Interviewer: A tryptophan sits on a helix beside an exposed strand at this site on a GIY-YIG nuclease family protein.

The target sequence is: MLTSPPLREFNPGARTRDLVRPEEDPGLAPRTALYRFYDRSRALLYVGITGQPIERWVKHRRNARWWPAAAYVAVEIHPTQWQALDAERHAIRTENPSFNKRSARGGH

The starting minibinder is: EEEEEEEEELEEFFEFLRELDEKRGIEDLEDFIEYFNGGREVGDDNYIEVTKEELDEFLDRQLKVYRKQYKKYLRRRRRRRR

Modelled complex:
Amino acid sequence: MLTSPPLREFNPGARTRDLVRPEEDPGLAPRTALYRFYDRSRALLYVGITGQPIERWVKHRRNARWWPAAAYVAVEIHPTQWQALDAERHAIRTENPSFNKRSARGGH
Amino acid sequence: EEEEEEEEELEEFFEFLRELDEKRGIEDLEDFIEYFNGGREVGDDNYIEVTKEELDEFLDRQLKVYRKQYKKYLRRRRRRRR
């Protein structure tokens, strides 16, 4: 069932692989996905992390307002949850996804 | 109708997944990687790009597998409890 190869010629956005922090205790951290959803125009809709991708992505499919607009997803696998979380914070701050809640709020 | 039944099944299904623990989450991630990048000559096992349609297909397939496992689990659990 792997008859459709991924879109190698498609490169929708930034990778944060080089932003991984120095090595941490390997006993503390299962591998964690950092994911980015893009619309058809390759605009960044949402960034998140998950150690439980089926549950997380199914919930997004049901509940996220951006899911109907999504056309592509890029997934980075990080060796630890901490590294994925750090990469998520950096990506949200620097890439300004349209649907993440941690954007600047007015007047604060 | 079937949309409401699917929603209820998903809620019970998520409880089932949480009972299996985080090891299932790790296996789900490895299955995702293998599904899209397994056996590729060129590529990065740690970075995967897919269309939303491909992701939806993967999710539907995995849900079908887990729902079958969930039904078997419920039968075994019921026989052992009462």

How do they meet?

Designer: That tryptophan, target W57, and nearby I54 and V58 contact the binder's helices, while a binder strand pairs with target V73 to I77. All structures and outcomes here are computed rather than measured, with each effect coming from a comparison of predicted interfaces.

Interviewer: What happens with E to W at binder position 7 and G to Y at 25?

Designer: Computed binding stays about level, so neither mutation is kept. In the first helix, W7 trades a salt bridge with target R62 for packing against K59 and N63. Binder Y25 finds no steady partner.

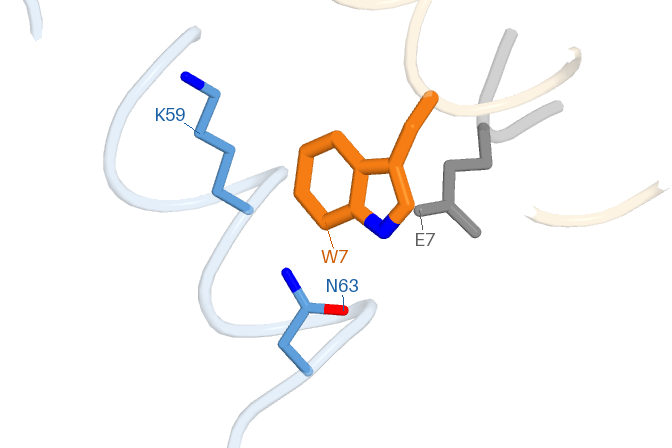
E to W at position 7, with the old side chain gray, the new one orange, and target K59 and N63 blue. The close-ups each come from a single predicted structure, whose polar contacts are dashed; only those that persist from model to model count as bonds in the text.

Interviewer: And E to S at 1 with E to L at 30?

Designer: Predicted binding is stronger, making this variant the current lead. In the second helix, L30 gives up a salt bridge with target R31 to rest against hydrophobic I77. The binder shifts, and its D21 hydrogen-bonds to the target's I54 backbone. Position 1 has no steady contact, so L30 is the likelier cause.

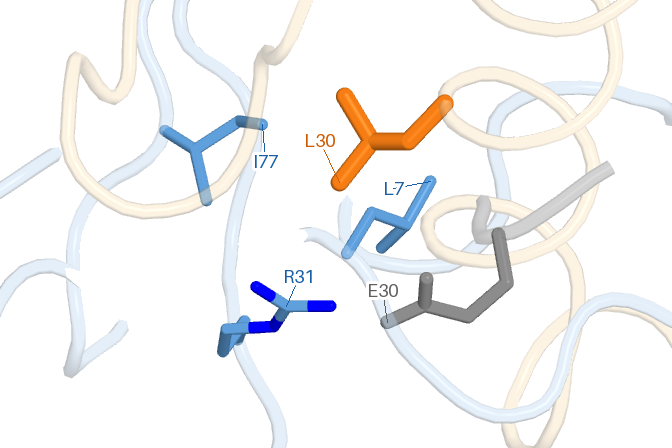
E to L at position 30, with target L7, R31 and I77.

Interviewer: What about I to M at 26 and D to K at 31?

Designer: Predicted affinity hardly changes, and the current lead stands. Methionine extends position 26's contacts to target A33 and G51, while K31 loses a salt bridge with target R15. These may offset each other.

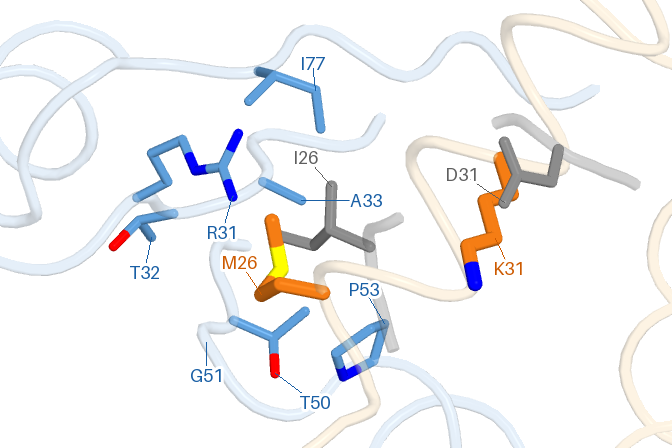
I to M at 26 and D to K at 31, with target residues including R31, A33, G51 and I77.

Interviewer: Take D to V at 21, D to F at 28, N to Y at 46 and K to F at 52.

Designer: Computed binding goes down sharply. Binder V21 loses hydrogen bonds to the target backbone at I54 and E55, and F52 loses one at W67. Binder F28 gives up a salt bridge with target R15, and Y46 loses backbone pairing with target I77. No single loss can be blamed.

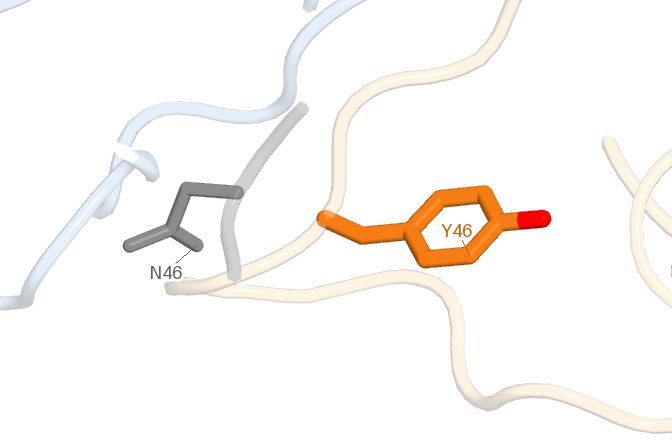
N to Y at binder position 46.

Interviewer: How about R to Q at 18 and Y to L at 47?

Designer: The modelled interface deteriorates. Binder Q18 cannot keep the salt bridge with target E55. On the strand, L47 still touches target A74 and E76, but neighbouring binder N46 loses its backbone bond to target I77.

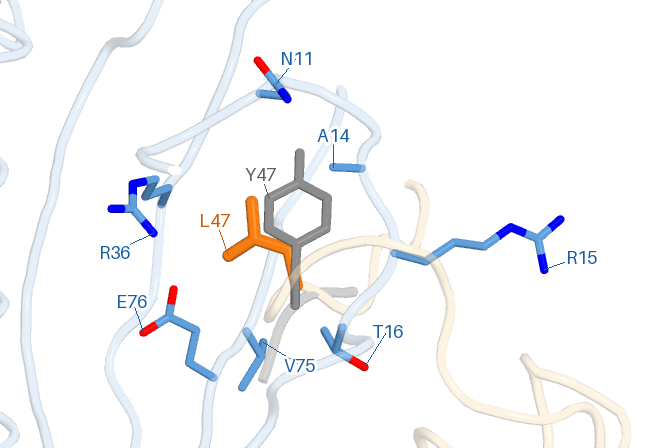
Y to L at position 47, with target residues including R15, V75 and E76.

Interviewer: And D to K at 31 with D to A at 44?

Designer: Predicted binding is much the same, so both are dropped. The salt bridge to target R15 disappears again and seems dispensable. Loop position 44 has no lasting contact either way.

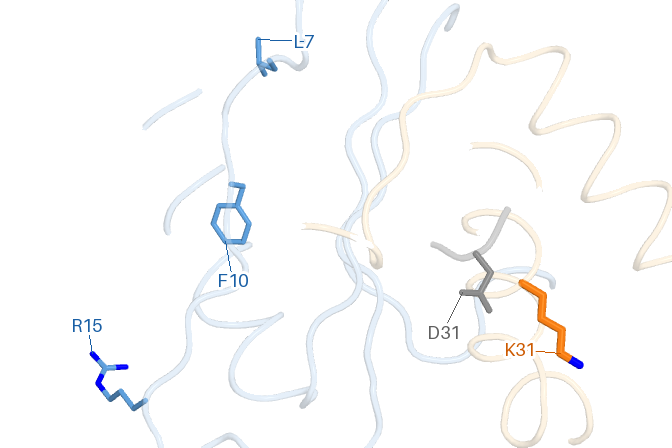
D to K at position 31, with target L7, F10 and R15.

Interviewer: What of D to K at 31, G to R at 39, D to S at 56 and L to I at 59?

Designer: Predicted affinity increases, and all four enter the current lead. In the third helix, S56 loses a salt bridge with target R61, and I59 keeps target I54 and W57 but leaves V58 and R61. Binder K31 and R39 make no steady contact. Those changes don't explain the gain, though a shift bringing binder L29 against target P53 and I77 might.

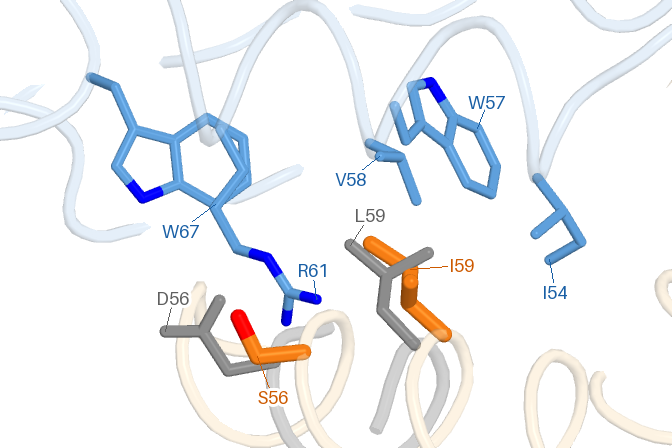
L to I at 59 and D to S at 56, with target I54, W57, V58, R61 and W67.

Interviewer: Suppose R goes to Q at 18, and I back to L at 59?

Designer: Computed binding holds steady, and neither is adopted. Binder L59 regains target V58, while Q18 touches target E55 without a salt bridge. This hints that the leucine at 47 caused the earlier decline, although the background differs.

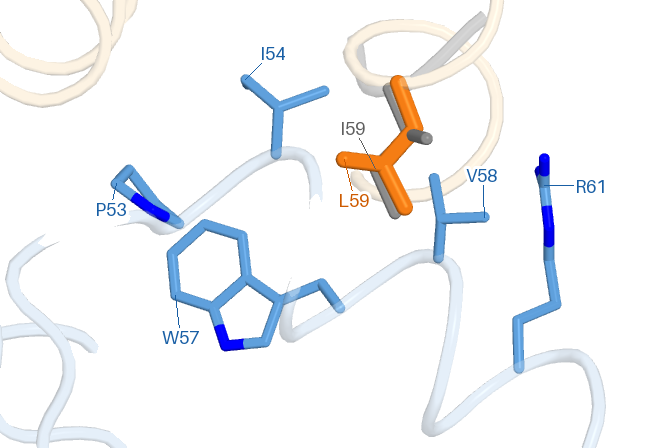
I to L at position 59, with target residues including I54, W57 and V58.

Interviewer: What about F to Y at 14, L to I at 29, Q to R at 62 and L to P at 63?

Designer: That variant is expected to be a much weaker binder. Positions 29 and 62 keep their partners, and Y14 gains a hydrogen bond to target R62. But P63 loses target I54 and V58, and proline may also distort the third helix.

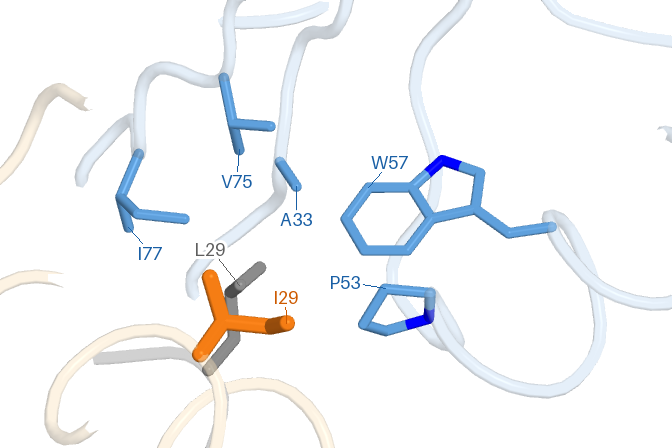
L to I at position 29, with target residues including P53, W57 and I77.

Interviewer: And D to E at 21 with E to D at 49?

Designer: Predicted affinity is essentially unchanged, so the current lead stays. Binder E21 preserves the hydrogen bonds to the target's I54 and E55 backbone. Binder D49 loses one to target L7, but touches L7 and R8.

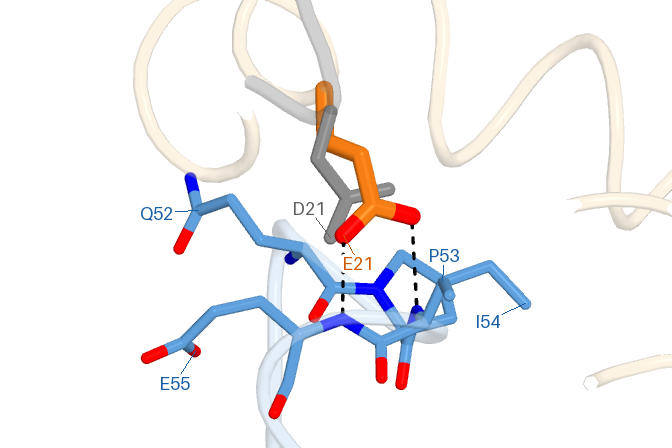
D to E at position 21, with target Q52, P53, I54 and E55.

Interviewer: Consider D to G at 21, L to F at 29, E to A at 49 and D to Y at 60.

Designer: Predicted binding is weaker. Although the larger F29 also reaches target V75, G21 and A49 lose hydrogen bonds to the target backbone, and Y60 loses the salt bridge with target R61. The extra packing apparently cannot compensate.

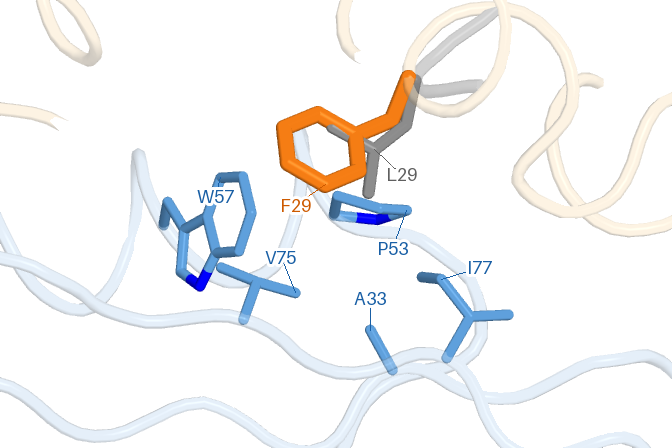
L to F at position 29, with target residues including P53, W57, V75 and I77.

Interviewer: What happens with D to A at 21 and E to D at 22?

Designer: Computed binding goes down. Alanine cannot make aspartate's hydrogen bonds to target I54 and E55, and the shorter D22 lets go of target Q52. This binder loop is left with little attachment.

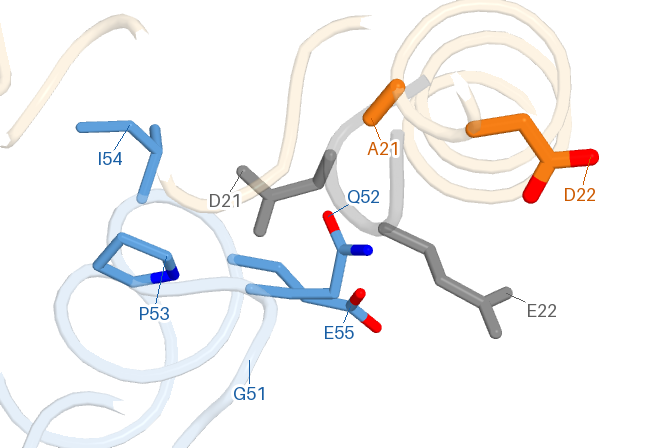
D to A at 21 and E to D at 22, with target G51 through E55.

Interviewer: And L to I at 30 with Y to H at 47?

Designer: The modelled interface is about as good, and neither is retained. Binder I30 keeps target R31 and I77, while H47 keeps target E76 but loses A74 and V75. Given the leucine variant, position 47 may prefer a flat ring.

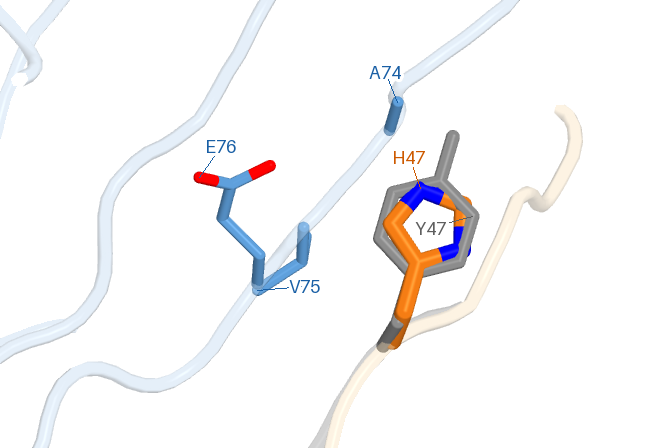
Y to H at position 47, with target A74, V75 and E76.

Interviewer: How about F to I at 13, D to Y at 21 and E to P at 22?

Designer: The modelled interface improves, and this becomes the current lead. Binder I13 has no steady contact and Y21 loses aspartate's hydrogen bonds, so those are not essential. The backbone of P22 now hydrogen-bonds to target Q52, and binder E11 gains a salt bridge with target K59. Proline may stiffen the loop helpfully, but its effect isn't isolated.

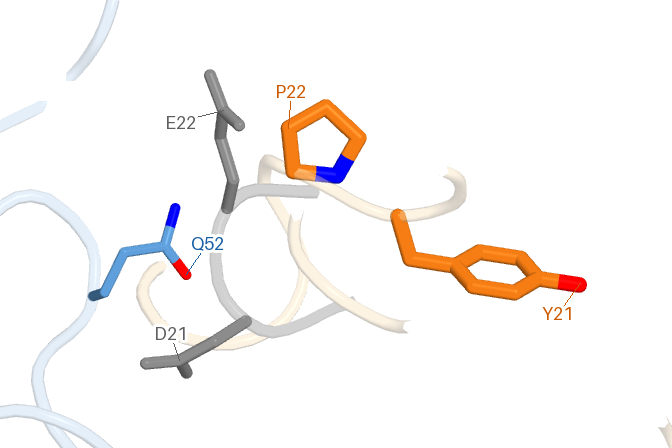
D to Y at 21 and E to P at 22, with target Q52.

Interviewer: What of R to H at 18, K to F at 23 and E to R at 49?

Designer: Computed binding barely moves, leaving the current lead in place. Binder F23 gains packing against the target's P22, A29 and P30. That may balance H18 losing the salt bridge with target E55 and R49 losing target L7 and R8.

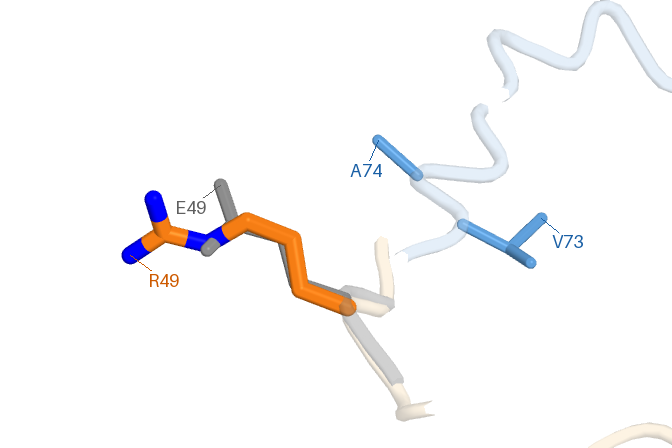
E to R at position 49, with target V73 and A74.

Interviewer: And P to I at 22 with D to P at 60?

Designer: Predicted affinity decreases greatly. Binder I22 loses the bond to target Q52, and target R61 loses both its salt bridge with position 60 and its hydrogen bond with binder S56. Proline may again disturb the third helix.

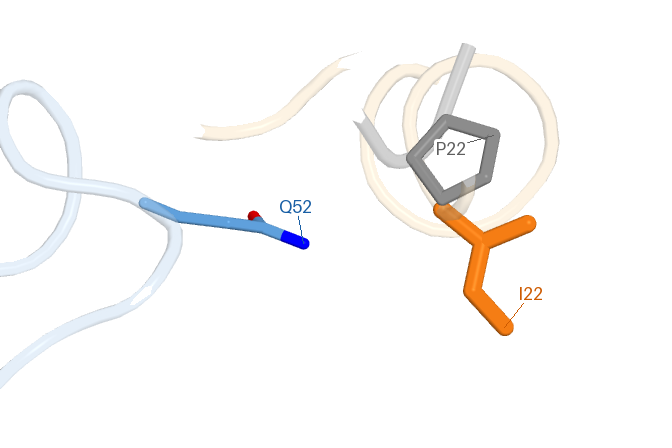
P to I at position 22, with target Q52.

Interviewer: Take E to L at 7, F to Y at 14, N to Q at 46 and K to S at 52.

Designer: Predicted binding is far weaker. Binder L7 rests against target R62 and Y14 bonds to the target's E55 backbone. However, Q46 loses backbone pairing with target I77, and the backbone partner of S52 switches from target A71 to A70. Binder I48 gains a backbone bond with target V73, suggesting the strand has slipped.

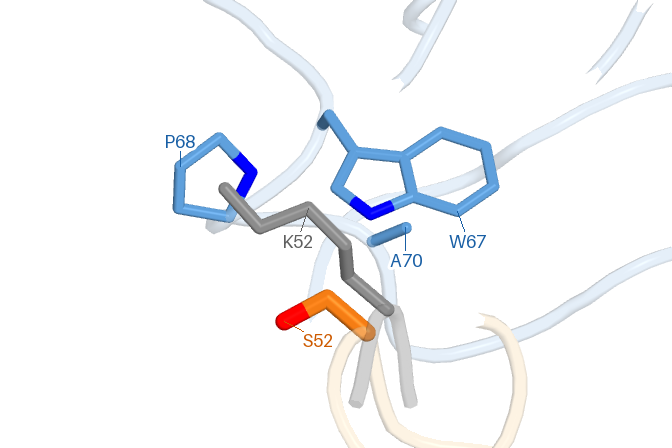
K to S at position 52, with target W67, P68 and A70.

Interviewer: Which design comes out best overall?

Designer: The current lead, which is expected to bind far more strongly than the start: SEEEEEEEELEEIFEFLRELYPKRGIEDLLKFIEYFNGRREVGDDNYIEVTKEELSEFIDRQLKVYRKQYKKYLRRRRRRRR

Its new residues are S1, I13, Y21, P22, L30, K31, R39, S56 and I59.

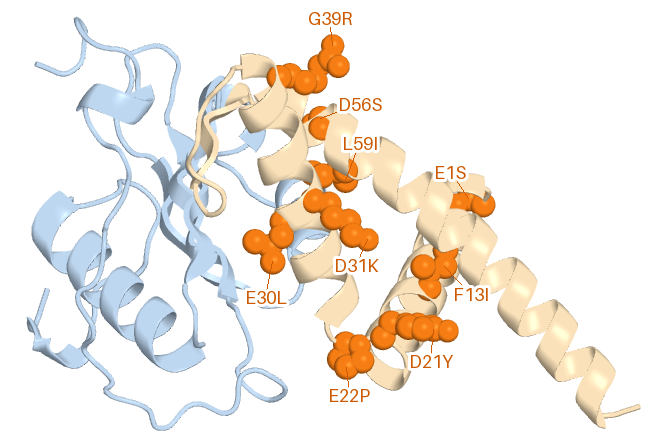
The final complex, with the target pale blue, the binder pale orange and side chains that differ from the start as orange spheres.

Interviewer: So what does this target want from a binder?

Designer: The predictions favor backbone pairing from binder positions 46, 48, 50 and 52 to target I77, V75, V73 and A71, keeping asparagine at 46, lysine at 52 and probably a ring at 47. They favor hydrophobic side chains at 26, 29 and 30 around target P53 and I77, and at 55, 59 and 63 around target W57, I54 and V58. Aspartate at 60 suits target R61, and proline at 22 appears to suit the loop beside target Q52.

Since the mutations come in groups, these preferences are inferences. The predictions argue against proline in the third helix, disturbing the strand pairing, and removing the hydrogen bonds of the loop at 21 and 22 without a replacement.